Interviewer: The target is Protein MIX23, with this sequence: MDLTQRVECADFQLFQANLKVMRDIDDKIINTLNSKLPTNFSRNDVNPSTTCKELFTELSSTYAHREKVIKGCITLSANRIKLLAGEKDADPDNASILKDLRKEQTKLRMLQSELGVEEVVKERSLKVFQERCRAYYKP

The starting minibinder is: SREAMLAKAAQLHRDLEEMISYYENSDEEDAEERAENAKAVLKRFLKVKAKIEKGEKLSPAELWHHSFVPLPTEKFKKHAAEMAANQ

A model of the two together, with the target as the first chain:
């Protein structure tokens, strides 16, 4: 378990904000497809096969990284819930443990929702990529 | 922009070093662990900062690492606010 992963997952509001920023990279990649692959390539310095390959690599890399980060946080949160449930069983009148358990359960539910959003975004972006690049590059 | 990324990188570098110094001299519970967390973040961040200074393109993972600072304690927040008020 990467020590910095614990740090990244601890501040969930910051984590969500950073996810939104990273998802904007997908939009920029798609906009590049729309602007660099019009129906007319009149410039000699533009190669649609190379452009499509580079953009697919970038899309794939950004999805792989975001998915890994979200799944990592899900694992950490699930493990912490298991520990807090054990502490609750040992000290059931401790209001602080119960508060932390509820907070972590809410966080896990939100992380699972974020993973669902990623899967939808990935499917939509890859569909656009396939529609625009199928004549030039088949990964 | 490149200028904005350089300015953010310089600020994040200062923030991480201040956090490390604070927790190394702190008697707070978990201060040693918090200092180690900040050092690990700084080590990974310095690799990204070097790329920014060279003008190299960052991967999605490197952009992600550029964005995080360890969660501060309330005592650290008070310390940082006092340092800012002395401007």

Designer: Every structure and binding outcome here is a prediction from a modelled interface, not a measurement.

Interviewer: The first trial is L63V, in the binder's third helix. How does it fare?

Designer: It ranks worse, so the start remains the working design. Valine is shorter than leucine and less suited to helices, but neither design docks reliably enough for contacts to explain the result.

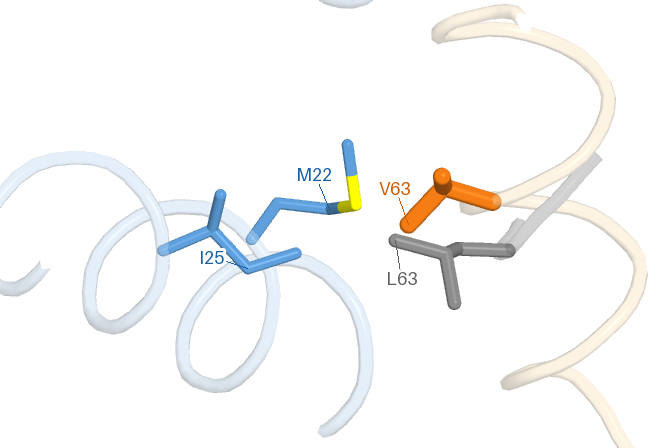
L63V near target Met22 and Ile25, with the old side chain gray, the new one orange and target residues blue. These views use one predicted model apiece and draw its polar contacts as dashes; the discussion ignores those that don't recur across predictions.

Interviewer: What about N37F in helix 2, with P60L and F68R in helix 3?

Designer: That combination comes out behind and is dropped. There is still no dependable pose, and the changes can't be judged separately.

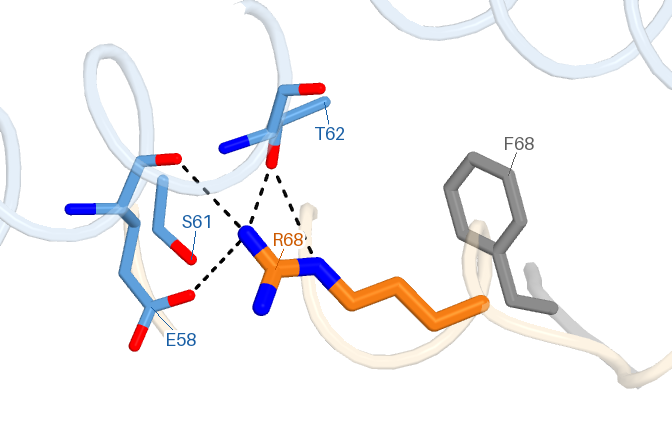
F68R near target Glu58, Ser61 and Thr62, with the old binder laid onto the new pose.

Interviewer: And N37D alone?

Designer: It is predicted to boost binding. The binder now takes a defined position, where its Asp37 forms a salt bridge with target Arg6 and rests against target Val7. Aspartate is about the size of asparagine, so the negative charge is probably what helps. This becomes the working design.

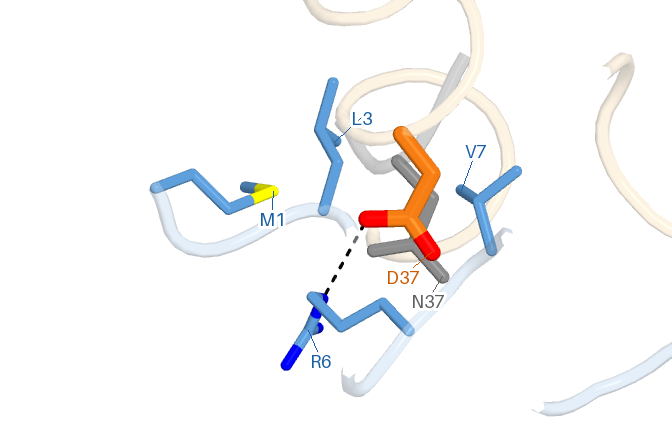
N37D beside target Met1, Leu3, Arg6 and Val7.

Interviewer: What does S67A do in helix 3?

Designer: The variant is expected to be a much weaker binder. Binder Ser67 has a backbone hydrogen bond with target Asn18, whereas the alanine variant finds no reliable pose. The hydroxyl may matter, though a backbone bond doesn't explain that.

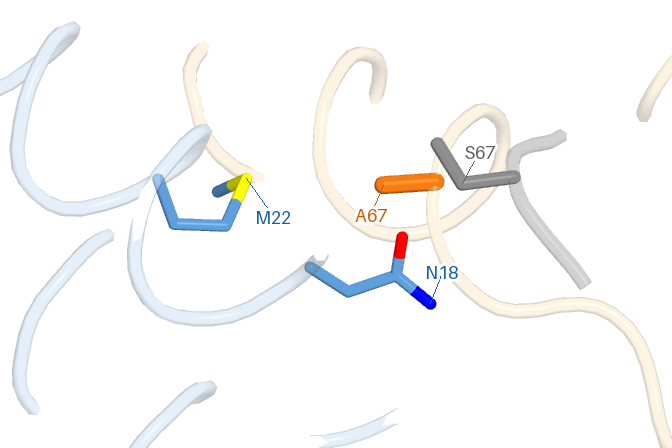
S67A beside target Asn18 and Met22.

Interviewer: How about H65F, in the same helix?

Designer: It ranks far worse. Binder His65 only grazes target Glu8 and the target's own His65, yet with phenylalanine the docking becomes uncertain. Perhaps a nonpolar ring is a poor neighbor for that glutamate.

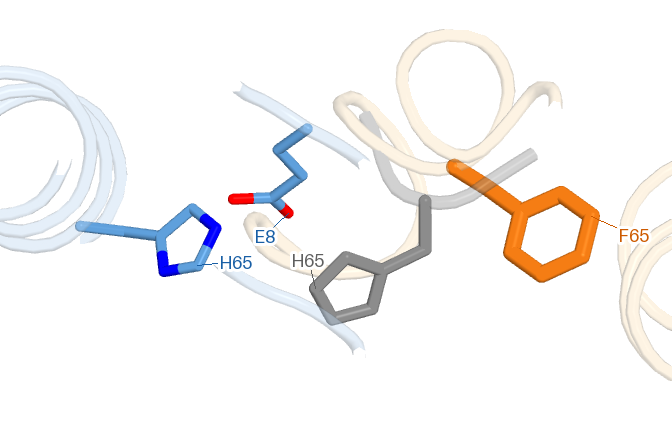
Binder change H65F near target Glu8 and target His65.

Interviewer: Suppose Q11E, D37N and W64F come together, one in each helix.

Designer: They are predicted to diminish binding sharply, leaving no trustworthy pose. Binder Gln11 has no lasting contact, but D37N removes the charge that pairs with target Arg6. Binder Trp64 hydrogen-bonds to target Glu8 and nestles among target Phe15, Asn18, Leu19, Met22, His65 and Val69; phenylalanine is smaller and can't make that bond. Either loss could contribute.

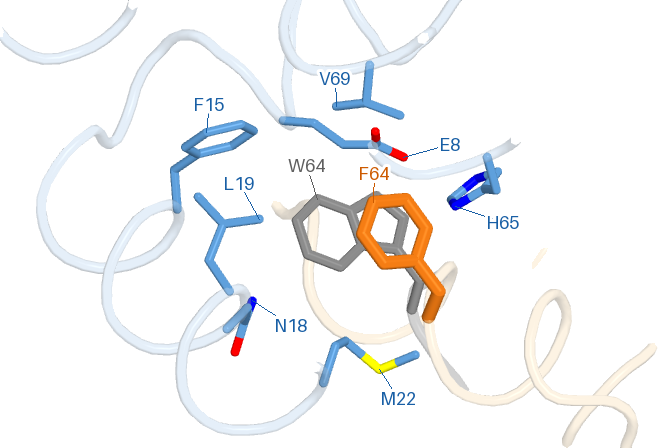
W64F, laid onto the earlier pose, among target Glu8, Phe15, Asn18, Leu19, Met22, His65 and Val69.

Interviewer: What happens with R44F in helix 2?

Designer: It falls far behind in the prediction. Binder Arg44 makes a salt bridge with target Glu8, and the variant has no settled placement. An uncharged ring presumably suits this acidic patch poorly.

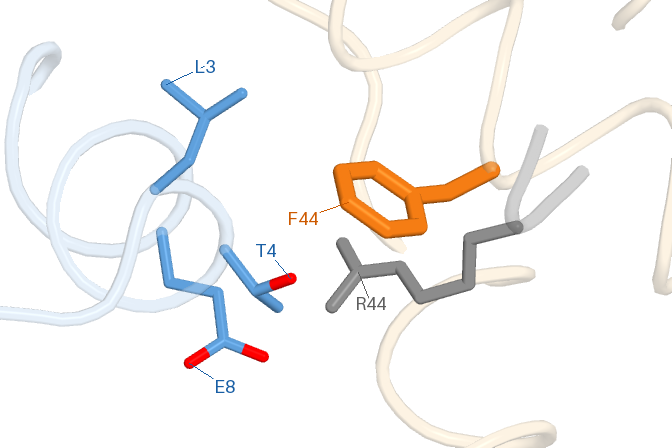
R44F near target Leu3, Thr4 and Glu8.

Interviewer: And E33A, earlier in that helix?

Designer: It ranks about the same, so the working design keeps Glu33. That glutamate forms a salt bridge with target Arg6, while alanine makes no consistent contact. Elsewhere, binder Leu63 gains packing with target Met22. The bridge appears dispensable.

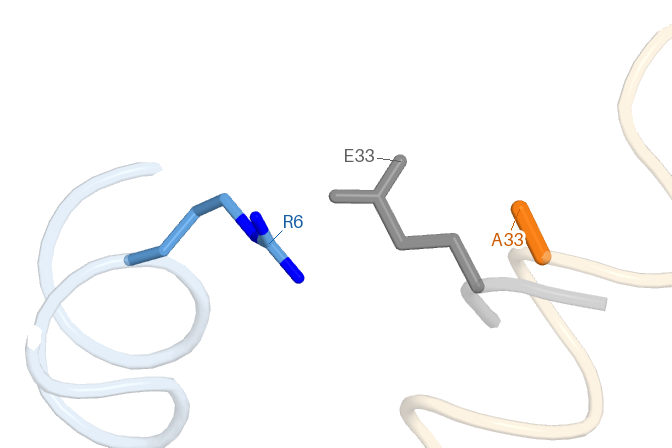
E33A beside target Arg6.

Interviewer: What does W64I do by itself?

Designer: That design is expected to bind far more weakly, and its docking is unresolved. Isoleucine lacks tryptophan's broad ring and the NH that bonds to target Glu8. Hydrophobicity alone seems insufficient for the pocket around target Phe15, Leu19 and Met22.

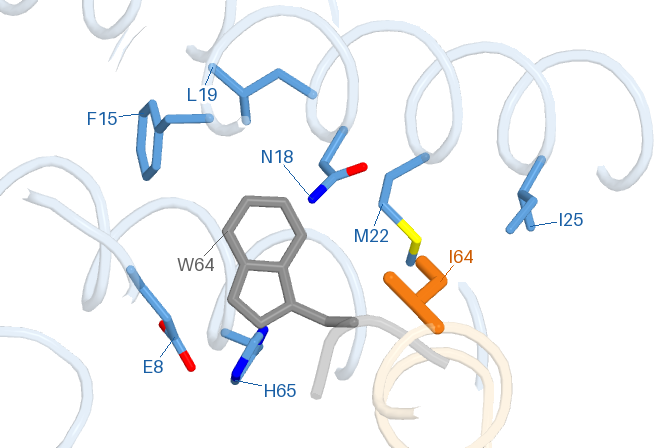
W64I, laid onto the earlier pose, among target Glu8, Phe15, Asn18, Leu19, Met22, Ile25 and His65.

Interviewer: How does M83K fare, toward the end of helix 3?

Designer: It ranks much worse, with no convincing pose. Binder Met83 has no regular contact with the target, so the contacts don't explain this.

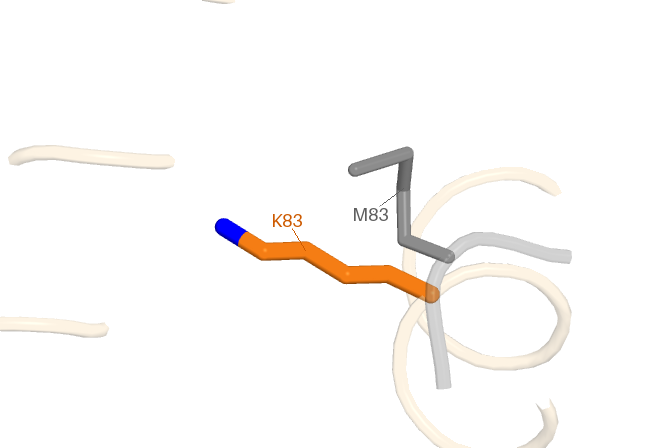
M83K, laid onto the earlier pose, with no target residue close enough to draw.

Interviewer: And F68I, earlier in that helix?

Designer: It comes out far behind. Binder Phe68 lies against target Glu8, Leu14, Phe15 and Asn18, while the isoleucine variant can't be placed reliably. A smaller, branched side chain probably can't cover that surface as a flat ring does.

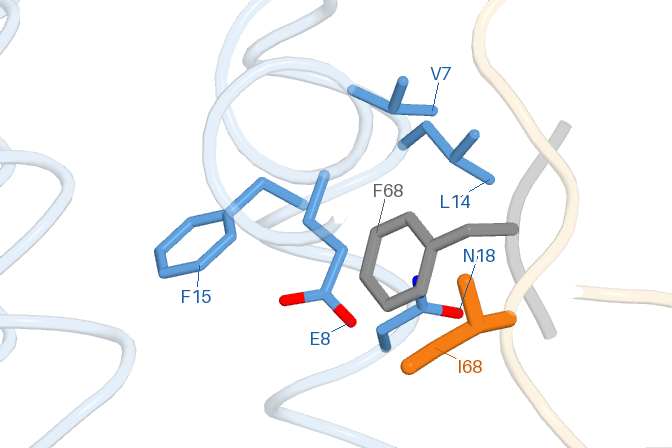
F68I among target Val7, Glu8, Leu14, Phe15 and Asn18.

Interviewer: What about D30E in a loop, with H66E and P70T in helix 3?

Designer: This trial comes out far ahead in the prediction, and all three changes join the working design. Binder Pro70 only brushes target Val7, and none of the other residues, old or new, touches the target consistently. Elsewhere, binder Arg44 switches its salt bridge from target Glu8 to Asp2, binder Pro60 settles against target Ser61 and His65, and binder Phe68 loses its packing with target Leu14 and Phe15. Removing a proline may let the helix sit differently, but no single change can take the credit.

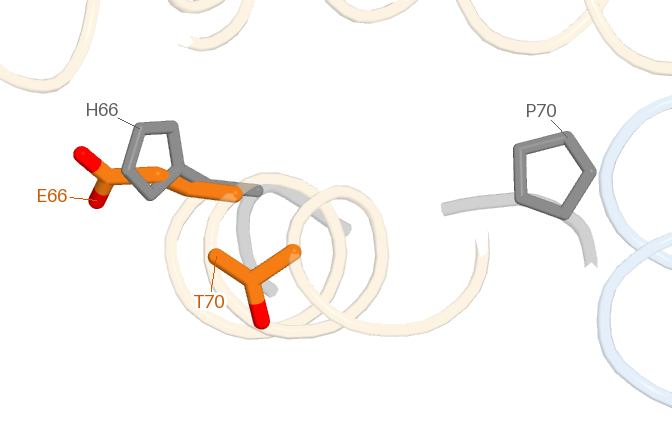
P70T and H66E, with the old binder laid onto the new pose and no target residue close enough to draw.

Interviewer: From there, what does S67E do?

Designer: It is predicted to diminish binding greatly. Binder Ser67 hydrogen-bonds to target Asn18, whereas glutamate just leans on target Asn18 and Val21. Binder Trp64 and Phe68 gain some packing, but Trp64 loses its backbone bond with target Asn18, binder His65 its hydrogen bond to target Glu8, and binder Val41 its contact with target Val7. Together with S67A, this suggests the position needs something both small and polar.

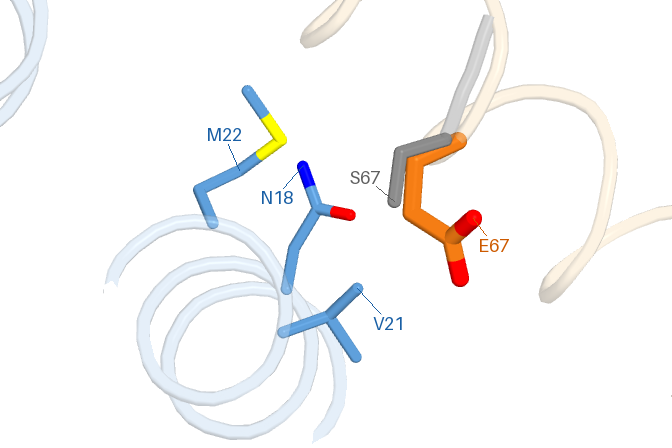
S67E beside target Asn18, Val21 and Met22.

Interviewer: And P72L, further along helix 3?

Designer: That is expected to give a stronger binder, which becomes the working design. Both proline and leucine touch target Leu14, but binder Phe68 now also packs against target Val7 and Leu14. Leucine may make the helix more regular while suiting this nonpolar surface.

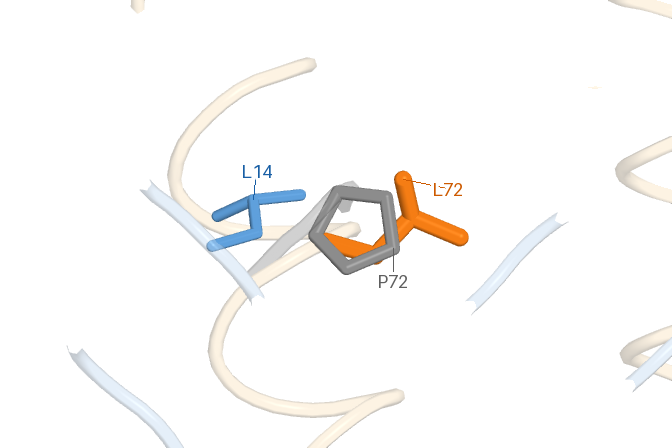
P72L beside target Leu14.

Interviewer: How does L63E compare?

Designer: It comes out about level and isn't kept. Either side chain only skims target Met22 and Ile25, so this position probably lies at the rim, where a charge can stay in water.

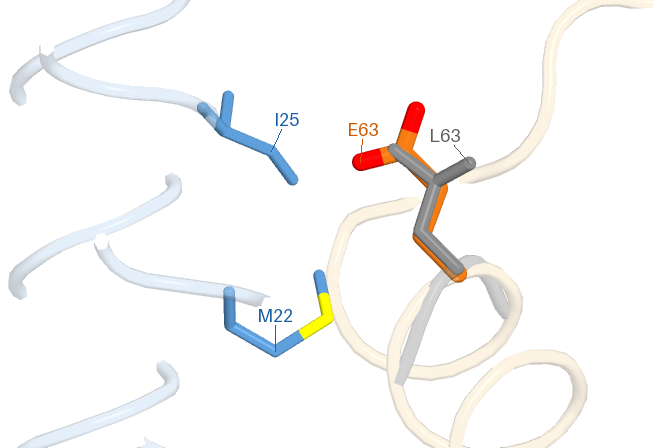
L63E near target Met22 and Ile25.

Interviewer: What about F68Y?

Designer: Predicted binding is essentially unchanged, so binder Phe68 stays. Tyrosine keeps the packing with target Glu8 and Leu14 and the backbone bond with target Asn18, though both it and binder Val41 lose touch with target Val7. Given F68I, the aromatic ring seems to be what counts.

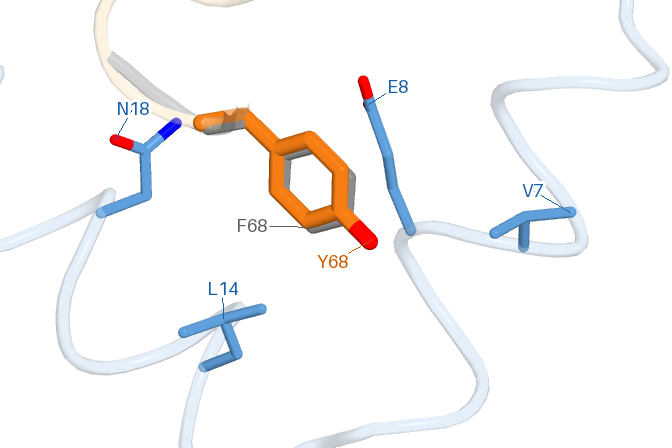
F68Y among target Val7, Glu8, Leu14 and Asn18.

Interviewer: And Q11K, A40E and T70I together, one in each helix?

Designer: They rank about the same and aren't adopted. In helix 2, binder Glu40 rests on target Leu3 as alanine does, while binder positions 11 and 70 make no persistent contact either way.

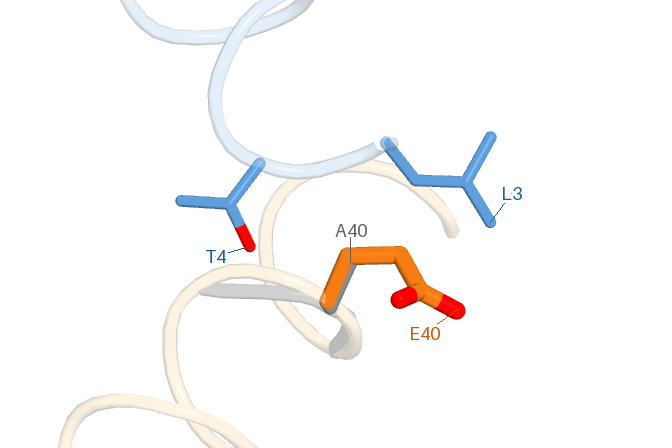
A40E near target Leu3 and Thr4.

Interviewer: What does K75H do in helix 3?

Designer: It roughly ties, and binder Lys75 stays. Histidine still touches target Leu14 but gives up the salt bridge with target Asp11, and binder Phe68 loses its contact with target Leu14. Neither lost interaction appears essential.

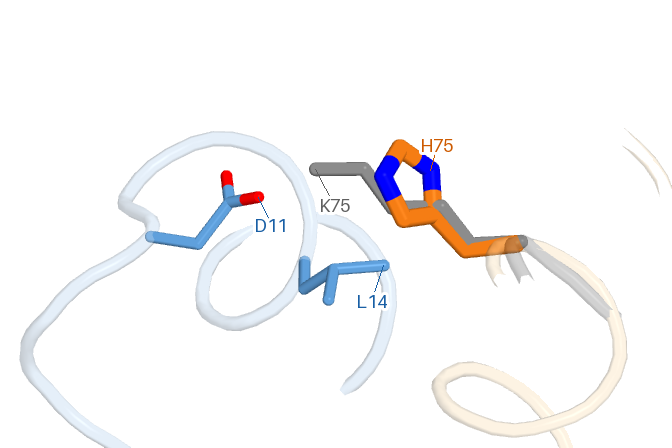
K75H beside target Asp11 and Leu14.

Interviewer: Which design is best overall?

Designer: The one carrying D30E, N37D, H66E, P70T and P72L. It ranks far better than the start, and its interface is predicted with confidence. Its sequence is: SREAMLAKAAQLHRDLEEMISYYENSDEEEAEERAEDAKAVLKRFLKVKAKIEKGEKLSPAELWHESFVTLLTEKFKKHAAEMAANQ

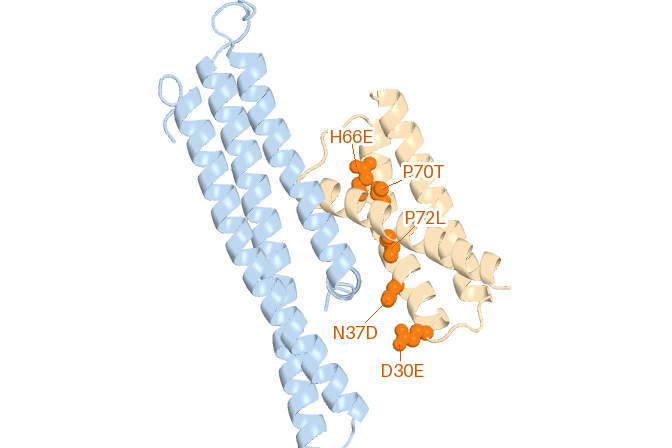
The final complex, with the target pale blue, the binder pale orange and side chains that differ from the start as orange spheres.

Interviewer: So what does this target want from a binder?

Designer: The predictions favor an interface centered on binder helix 3: tryptophan at 64 in the pocket around target Phe15, Leu19 and Met22, histidine at 65 bonding to target Glu8, serine at 67 beside target Asn18, and an aromatic ring at 68. Leucine is preferred to proline at 72, against target Leu14. On helix 2, they favor a negative charge at 37, where the final design touches target Val7 without the earlier bridge to target Arg6, and arginine at 44, paired with target Asp2. Binder Glu30, Glu66 and Thr70 are supported only as a group.

Binder positions 33, 40 and 75 tolerate the changes tried, and 63 accepts glutamate, although valine there ranks worse in the starting design. The predictions argue against isoleucine at 64 or 68, phenylalanine at 44 or 65, alanine or glutamate at 67, and lysine at 83.